The target was a STAS domain-containing protein from Rhodanobacteraceae.

Target sequence: MAGKRKTAPDGAHDHAAAAEVDTGRSEDALVVLPADCRMAAQAALKEELLGALKAGAIVLDGARVERTDTAALQMLVVFRRELDKCGGTLSWRGTSDALNEAAGVLGLVQILELPAIEPA

Starting antibody Fv (chains H: and L:, each numbered sequentially): VH: QVQLVQSGAEVKKPGSSVKVSCKASGGTSSLYYISWVRQAPGQGLEYLGEVMPTFDMANYNKKFKGRVTITADKSTSTAYMELSSLRSEDTAVYYCAREEVLLSGTQTTEFYWGQGTMVTVSS VL: DVVMTQSPLSLPVTLGQPASISCRSSQSLLRSNGDSMLNWFQQRPGQSPRRLIYKASNRASGVPDRFSGSGSGTDFTLKISRVEAEDVGVYYCMQQNRFPFTFGQGTKLEIK

Predicted starting complex, target first:
Amino acid sequence: MAGKRKTAPDGAHDHAAAAEVDTGRSEDALVVLPADCRMAAQAALKEELLGALKAGAIVLDGARVERTDTAALQMLVVFRRELDKCGGTLSWRGTSDALNEAAGVLGLVQILELPAIEPA
Amino acid sequence: QVQLVQSGAEVKKPGSSVKVSCKASGGTSSLYYISWVRQAPGQGLEYLGEVMPTFDMANYNKKFKGRVTITADKSTSTAYMELSSLRSEDTAVYYCAREEVLLSGTQTTEFYWGQGTMVTVSS
Amino acid sequence: DVVMTQSPLSLPVTLGQPASISCRSSQSLLRSNGDSMLNWFQQRPGQSPRRLIYKASNRASGVPDRFSGSGSGTDFTLKISRVEAEDVGVYYCMQQNRFPFTFGQGTKLEIK
């Protein structure tokens, strides 16, 4: 991801991040979507997802989502696409009715690979 | 319906830098990628990198390692590609391309190309 | 990087006859949802490229139905059922599965 922002002075740091240097097994990146997953939460969610891209395996937990909007789902689609580019994987630990309904209305169930929804 | 217009041809000396602009008109989607692709004379196409302006995300082909910077200015609908430490083998036509991201799982993205900008690096 | 290999590199064809271009990738382009992330582009002489086919088999908007794409995983084919004079140009496949995206070498189609 580090792209055009050479602000990388991460200066150091990315690395910082020495912790996951040589193994992937305990590196799973769990991202828990907040209960209020709308525009106001977008900046925090973006930063968490950017950090998780480095792990190469992202597990999303959407079970607590009570409210969401188009912008939040758009961000997930973008991150799905970015993860694909580096050969990473995305999976869901859980979803909520609110999340499933919003994704369904927007036609995003397949792109986000949401778990199958049981017929009524 | 999207048109991409690039800045004019450049003649540069080795070791210098070039910055090519790409201005979009007609696009309405907030989710899109601007990509940069080059084509040396008589050669094929090579992907340099991309930017996704809405979330300020960029990816670079590591072949160009630190020499390429891709940015975008949403207020003017203009993207930029800067290539530094130019070499004669960087002589090429540089294209911008715009891929609009559709959120529907059943539709594809639109893919538009600029007219190209010739950059000549004389040694 | 994923290496894309096209054949033939030069393709002389008689007007009205079919043409076929092969593209092979060094890694599978197949995603878990069944999509193969392979594009075909056409570049007419002196022009910018334009996309003909995306996801291996879907025609882009405005592309004539004499163009078709097929294949999955690592082997892909672009076919032109009846070549017209306007089809002269260079055809490139491009994988869009793993960054950096990479192109085949190009196939130059000429009318003989």
């Amino acid at each position: 991801m580090a792209g055009k922002r050479k602000t990388a002075p991460d200066g150091a740091h990315d690395h910082a991040a020495a912790a996951e240097v040589d193994t992937g097994r305990s590196e799973d990146a769990l991202v828990v979507l907040p209960a209020d997953c709308r525009m106001a939460a977008q900046a925090a969610l973006k930063e968490e997802l950017l950090g998780a891209l480095k792990a190469g395996a992202i597990v999303l937990d959407g079970a607590r989502v009570e409210r969401t909007d188009t912008a939040a789902l758009q961000m997930l689609v973008v991150f799905r696409r970015e993860l694909d580019k580096c050969g990473g994987t995305l999976s869901w630990r859980g979803t909520s009715d609110a999340l499933n309904e919003a994704a369904g209305v927007l036609g995003l169930v397949q792109i986000l690979e949401l778990p199958a929804i049981e017929p009524a | 319906q999207v048109q991409l217009v690039q800045s004019g041809a450049e003649v540069k000396k080795p070791g210098s830098s070039v910055k090519v602009s790409c201005k979009a008109s007609g696009g309405t989607s907030s989710l899109y990628y601007i990509s940069w692709v080059r084509q040396a004379p008589g050669q094929g196409l090579e992907y340099l990198g991309e930017v996704m302006p809405t979330f300020d995300m960029a990816n670079y082909n590591k072949k160009f390692k630190g020499r390429v910077t891709i940015t975008a200015d949403k207020s003017t609908s203009t993207a930029y590609m800067e290539l530094s430490s130019l070499r004669s083998e960087d002589t090429a036509v540089y294209y911008c391309a715009r891929e609009e991201v559709l959120l529907s799982g059943t539709q594809t993205t639109e893919f538009y190309w600029g007219q190209g900008t010739m950059v000549t690096v004389s040694s | 990087d994923v290496v894309m290999t096209q054949s033939p590199l030069s393709l002389p064809v008689t007007l009205g006859q079919p043409a076929s271009i092969s593209c092979r990738s060094s890694q599978s382009l197949l995603r878990s949802n069944g999509d193969s992330m392979l594009n075909w582009f056409q570049q007419r002489p002196g022009q910018s490229p334009r996309r003909l086919i995306y996801k291996a088999s879907n025609r882009a908007s405005g592309v004539p139905d004499r163009f078709s794409g097929s294949g999955s995983g690592t082997d892909f084919t672009l076919k032109i059922s009846r070549v017209e004079a306007e089809d002269v140009g260079v055809y490139y496949c491009m994988q869009q599965n793993r960054f950096p995206f990479t192109f085949g070498q190009g196939t130059k189609l000429e009318i003989k």

All structures and binding outcomes below were computed rather than measured.

## Mutant 1: H:L31→I

Put simply, H:L31→I left the binder predicted to hold the target about as tightly as before. In CDR-H1, leucine rested against target Q74, and isoleucine reached both Q74 and V78. The added contact brought no evident benefit, and the starting sequence remained the working design.

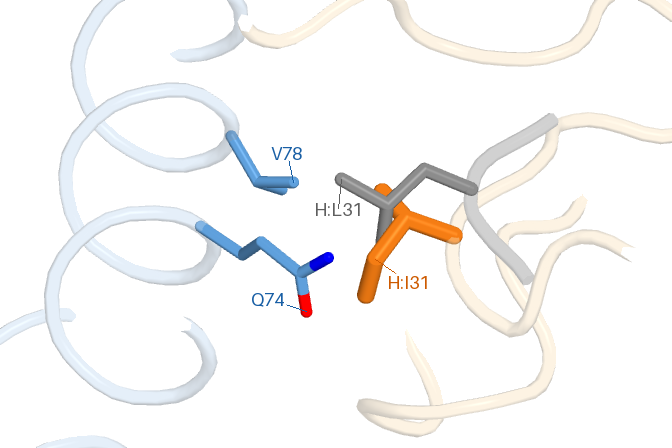
H:L31→I beside target Q74 and V78, with the old side chain in gray, the new one in orange and target residues in blue. Each close-up shows one of several predicted models, with close polar atoms joined by dashes; the discussion ignores those that don't recur across predictions.

## Mutant 2: H:L102→P

In this binder, H:L102→P boosted predicted binding. The CDR-H3 leucine had no steady contact with the target, and proline only grazed target V77 and I111, so direct contacts explained little. Proline restricts the backbone and may have favored a loop shape suited to binding. The mutation entered the working design.

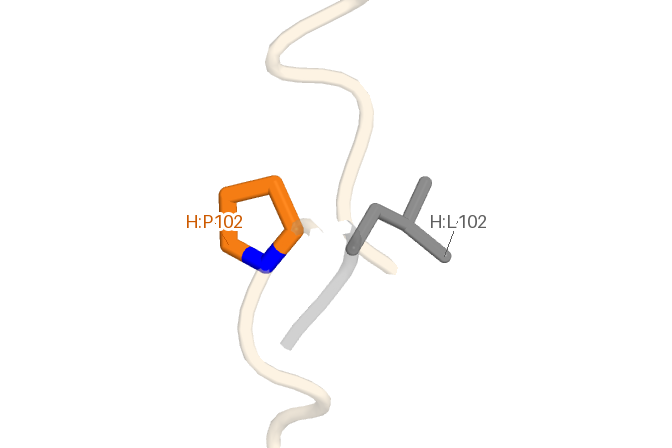
H:L102→P, with no target residue close enough to be drawn.

## Mutant 3: H:Y33→F

H:Y33→F amounted to a large loss for predicted binding. The CDR-H1 tyrosine had lain against target R81 and E82 and formed a hydrogen bond to E82, whereas the mutant could not be placed reliably on the target. Phenylalanine keeps the ring and lacks only the hydroxyl, which suggested that this hydrogen bond was important. Tyrosine was retained.

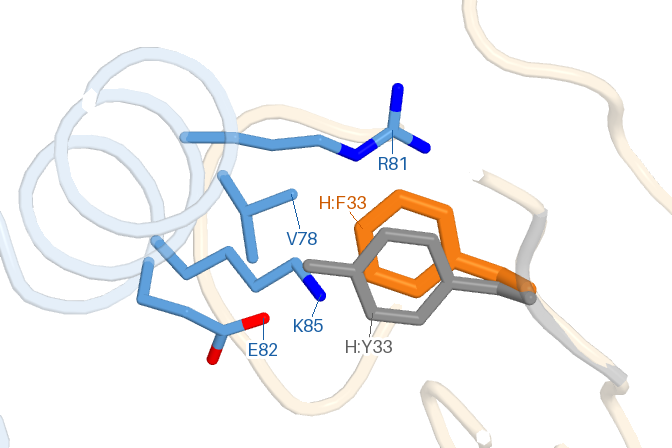
H:Y33→F laid onto the earlier design's pose, with target V78, R81, E82 and K85.

## Mutant 4: L:N97→E

L:N97→E was predicted to make the binder hold the target less tightly. Old and new residues alike made only marginal contact from CDR-L3 with target D84 and K85. A negative charge near D84 may have been unfavorable, although the contacts themselves showed no cause. The mutation was dropped.

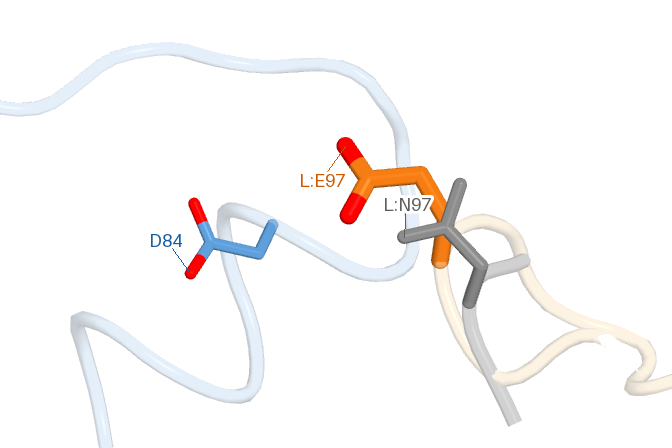
L:N97→E near target D84.

## Mutant 5: H:Y33→L and L:R98→H

Together, H:Y33→L and L:R98→H sharply reduced computed binding. Leucine could not supply the tyrosine's hydrogen bond to target E82. In CDR-L3, arginine had bonded to the backbone of target D84 and leaned on G87, a reach that the shorter histidine might lack. The mutant gave no dependable model of the complex, and the loss could not be apportioned between the mutations. Neither was kept.

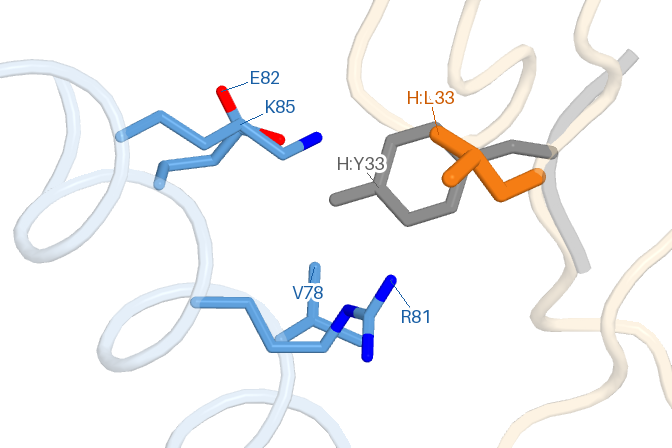
H:Y33→L with target V78, R81, E82 and K85.

## Mutant 6: H:F55→G

By prediction, H:F55→G was a major loss for binding. The CDR-H2 phenylalanine had nestled against target K46, M75 and V78, with a backbone hydrogen bond to K46. With glycine, the binding geometry was uncertain. Removing the ring probably uncovered a largely nonpolar patch of helix and may also have loosened the loop. Phenylalanine stayed.

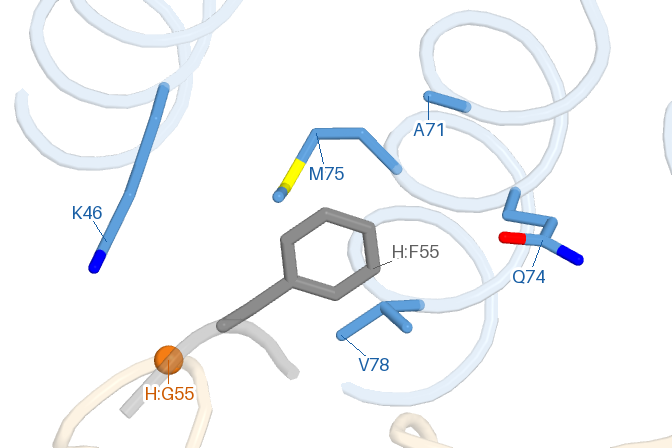
H:F55→G with target K46, A71, Q74, M75 and V78.

## Mutant 7: H:E50→R

H:E50→R made the binder's predicted hold on the target far weaker. The CDR-H2 glutamate had sat close to the like charge of target E82 but also formed a salt bridge with target K85. No reliable pose emerged for the mutant. Any attraction between arginine and E82 was plausibly outweighed by the lost bridge, repulsion from K85 or added bulk. Glutamate was retained.

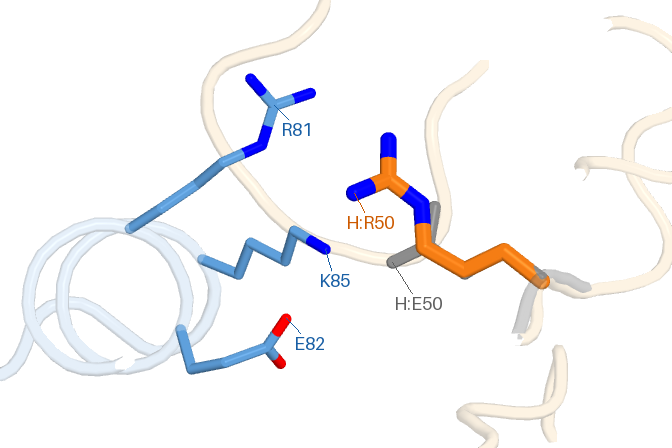
H:E50→R laid onto the earlier design's pose, with target R81, E82 and K85.

## Mutant 8: H:G105→P

In this binder, H:G105→P strengthened modelled binding. A main-chain hydrogen bond between the CDR-H3 glycine and target G107 gave way to contact between the proline ring and target Q110. Nearby, H:L103 exchanged target Q74 for L108, while H:M57 lost contact with target L50. New packing and a stiffer loop may have more than repaid these losses. The mutation was carried forward alongside H:P102.

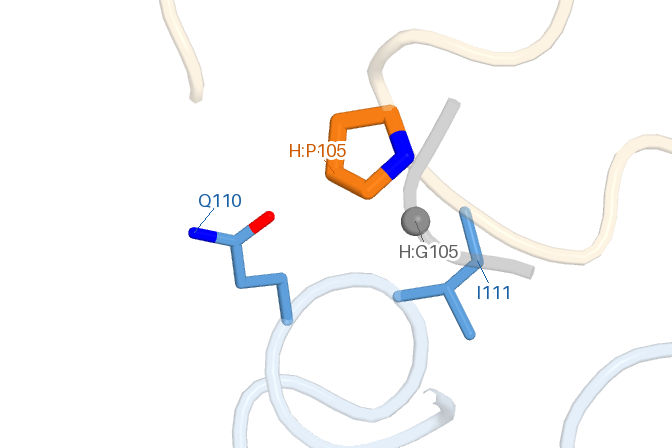
H:G105→P with target Q110 and I111, the old binder laid onto the new pose.

## Mutant 9: H:L31→I

Retested with both prolines present, H:L31→I represented a loss for predicted binding. Leucine now touched both target Q74 and V78, as did isoleucine, so the contacts did not explain the difference. The same mutation had been neutral in the starting sequence, suggesting that its effect depended on the surrounding design. Leucine was kept.

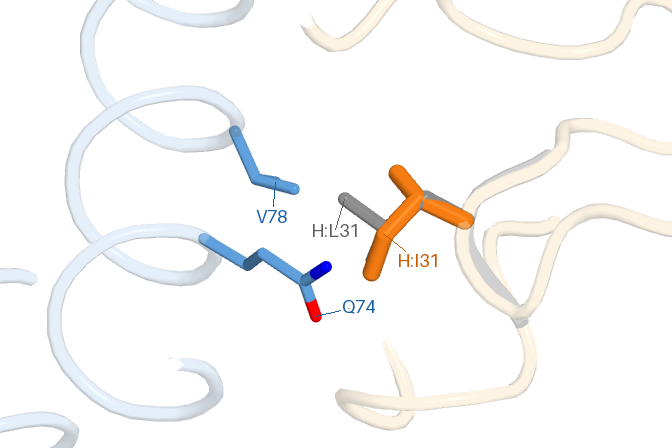
H:L31→I with target Q74 and V78.

## Mutant 10: H:Y33→H

Put simply, H:Y33→H loosened the predicted hold on the target. Histidine formed a hydrogen bond to target K85 in place of tyrosine's contacts with R81 and E82. H:P105 gained contact with target I111, but the salt bridge from H:E99 to target R81 disappeared. Taken with the phenylalanine and leucine variants, this suggested that the site favored a ring able to deliver a hydrogen bond to E82. The working design was unchanged.

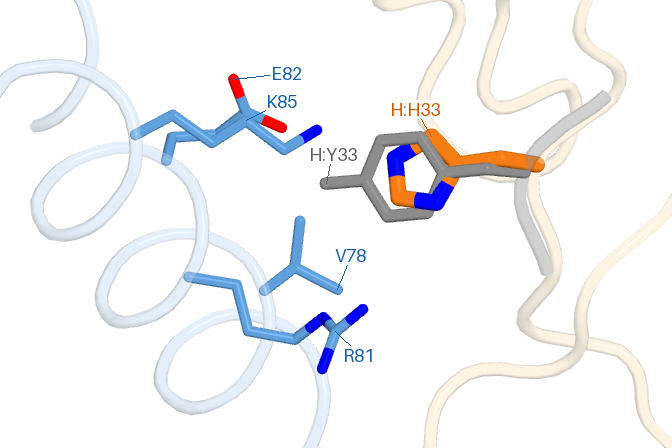
H:Y33→H with target V78, R81, E82 and K85.

## Mutant 11: H:P102→L

The reversion H:P102→L reduced predicted binding. Proline had skimmed target V77, R81 and I111, whereas leucine brushed only I111. With such faint contacts, an effect on CDR-H3 conformation remained a reasonable interpretation, as for mutant 2. Proline was retained.

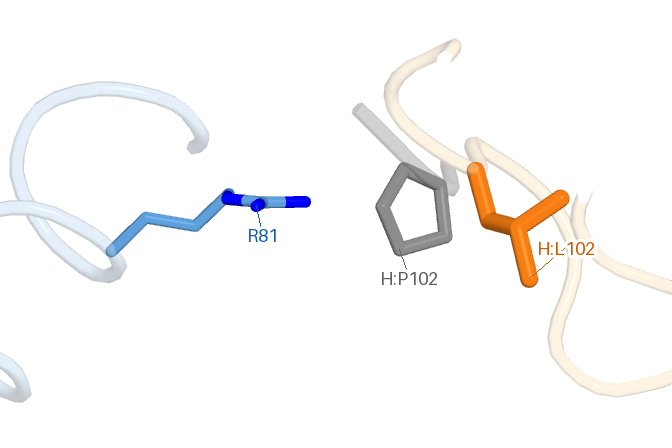
H:P102→L near target R81.

## Mutant 12: H:M57→I and H:E99→D

Taken together, H:M57→I and H:E99→D were a gain for computed binding. In CDR-H2, isoleucine lay against target F79 and E82 as methionine had, and in CDR-H3, aspartate preserved the salt bridge with target R81. The unchanged partners offered no direct explanation, although shorter, less flexible side chains may have cost less to immobilize. Neither mutation was tested alone, and both entered the working design.

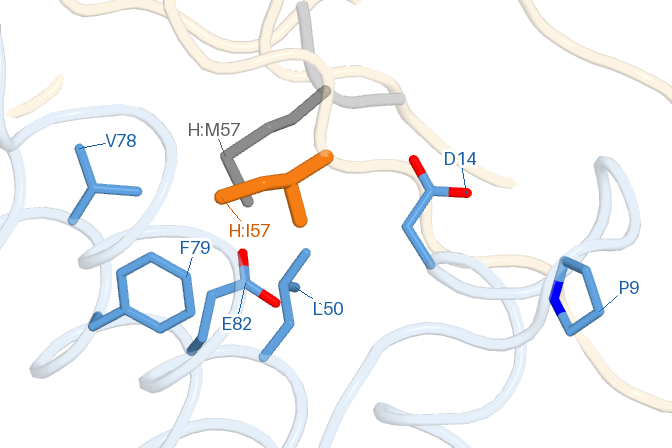
H:M57→I with target P9, D14, L50, V78, F79 and E82.

## Mutant 13: H:D56→S and H:N59→Q

With H:D56→S and H:N59→Q, the binder was predicted to attach less tightly. In CDR-H2, position H:56 stayed at the fringe of target K46, while the hydrogen bond from H:59 switched from target E82 to K85. Contacts of H:V101 with target R81 and of L:R98 with target C86 were also lost. The longer amide may have fitted E82 poorly, but a contribution from the serine could not be excluded. Both mutations were discarded.

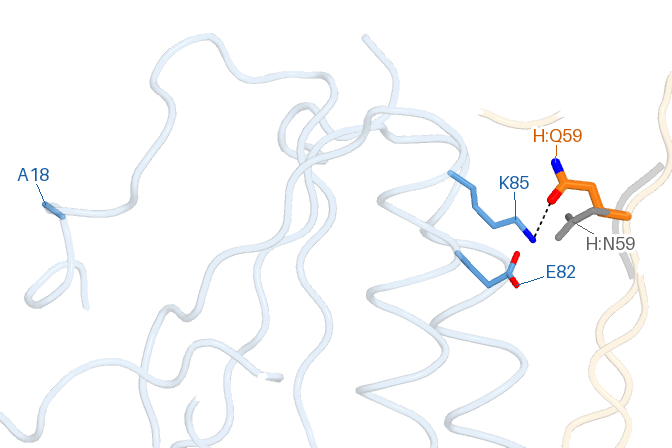
H:N59→Q with target A18, E82 and K85.

## Mutant 14: L:R31→E

In this binder, L:R31→E weakened modelled binding. The CDR-L1 arginine had formed a salt bridge with target D84. Glutamate still lay against D84 but presented a like charge, making repulsion a likely cause. The pose also shifted, with H:L103 moving from target L108 to Q74 and L:R98 leaving target C86. Arginine was kept.

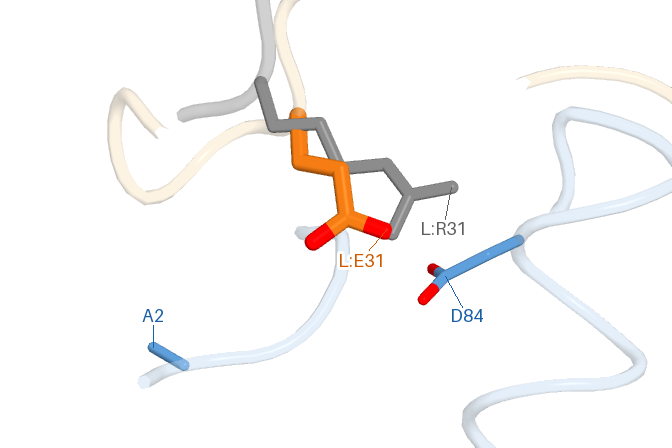
L:R31→E with target A2 and D84.

## Mutant 15: L:N97→H

On balance, L:N97→H was neutral for predicted binding. Although the pose shifted, histidine, like asparagine, only grazed target D84 and K85. Compared with the earlier glutamate, this suggested that the position tolerated a largely uncharged replacement better than an acidic one. The mutation was not adopted.

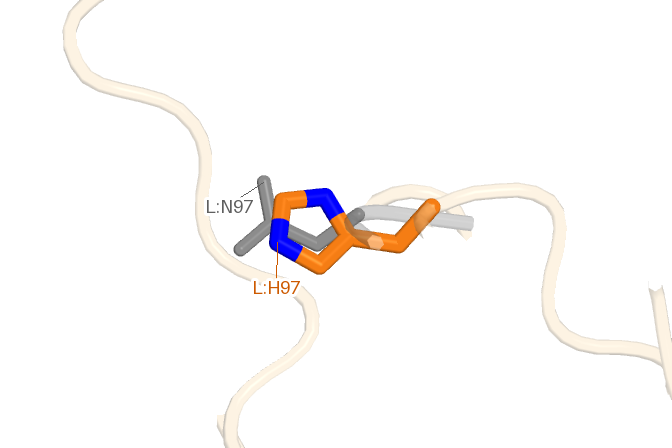
L:N97→H, with no target residue near enough to be drawn.

## Final design

Mutant 12 was the best design overall and was predicted to bind far better than the starting sequence, with a confidently modelled interface. It carried H:M57→I, H:E99→D, H:L102→P and H:G105→P.

Final sequence: VH: QVQLVQSGAEVKKPGSSVKVSCKASGGTSSLYYISWVRQAPGQGLEYLGEVMPTFDIANYNKKFKGRVTITADKSTSTAYMELSSLRSEDTAVYYCARDEVPLSPTQTTEFYWGQGTMVTVSS VL: DVVMTQSPLSLPVTLGQPASISCRSSQSLLRSNGDSMLNWFQQRPGQSPRRLIYKASNRASGVPDRFSGSGSGTDFTLKISRVEAEDVGVYYCMQQNRFPFTFGQGTKLEIK

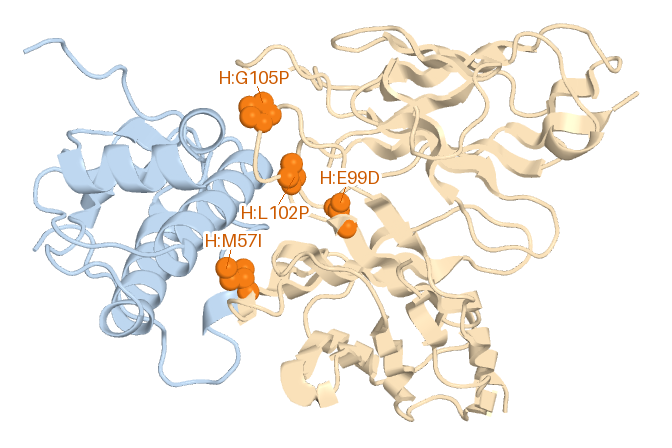
The whole final complex, with the target in pale blue, the binder in pale orange and side chains that differ from the start as orange spheres.

## What the predictions favored

The predictions favored a binder that complemented the charged helical stretch of target R81, E82, D84 and K85. Acidic residues at H:99 and H:50 paired with R81 and K85, respectively, and arginine at L:31 paired with D84. Tyrosine at H:33 and asparagine at H:59 supplied hydrogen bonds to E82. At the end of the helix, L:R98 bonded to the D84 backbone, while L:F99 and L:F101, which were never varied, flanked K85.

Nonpolar side chains suited the adjoining surface, with an aromatic ring at H:55 over target M75 and V78, leucine at H:31 against Q74, and isoleucine at H:57 against F79. Support for that isoleucine came only in combination with aspartate at H:99. In CDR-H3, prolines were preferred at H:102 and H:105, with H:L103 meeting target L108 and H:P105 meeting Q110.

The predictions argued against replacing H:Y33, stripping the ring from H:F55, reversing the charge of H:E50 or L:R31, and placing glutamate at L:97 near target D84.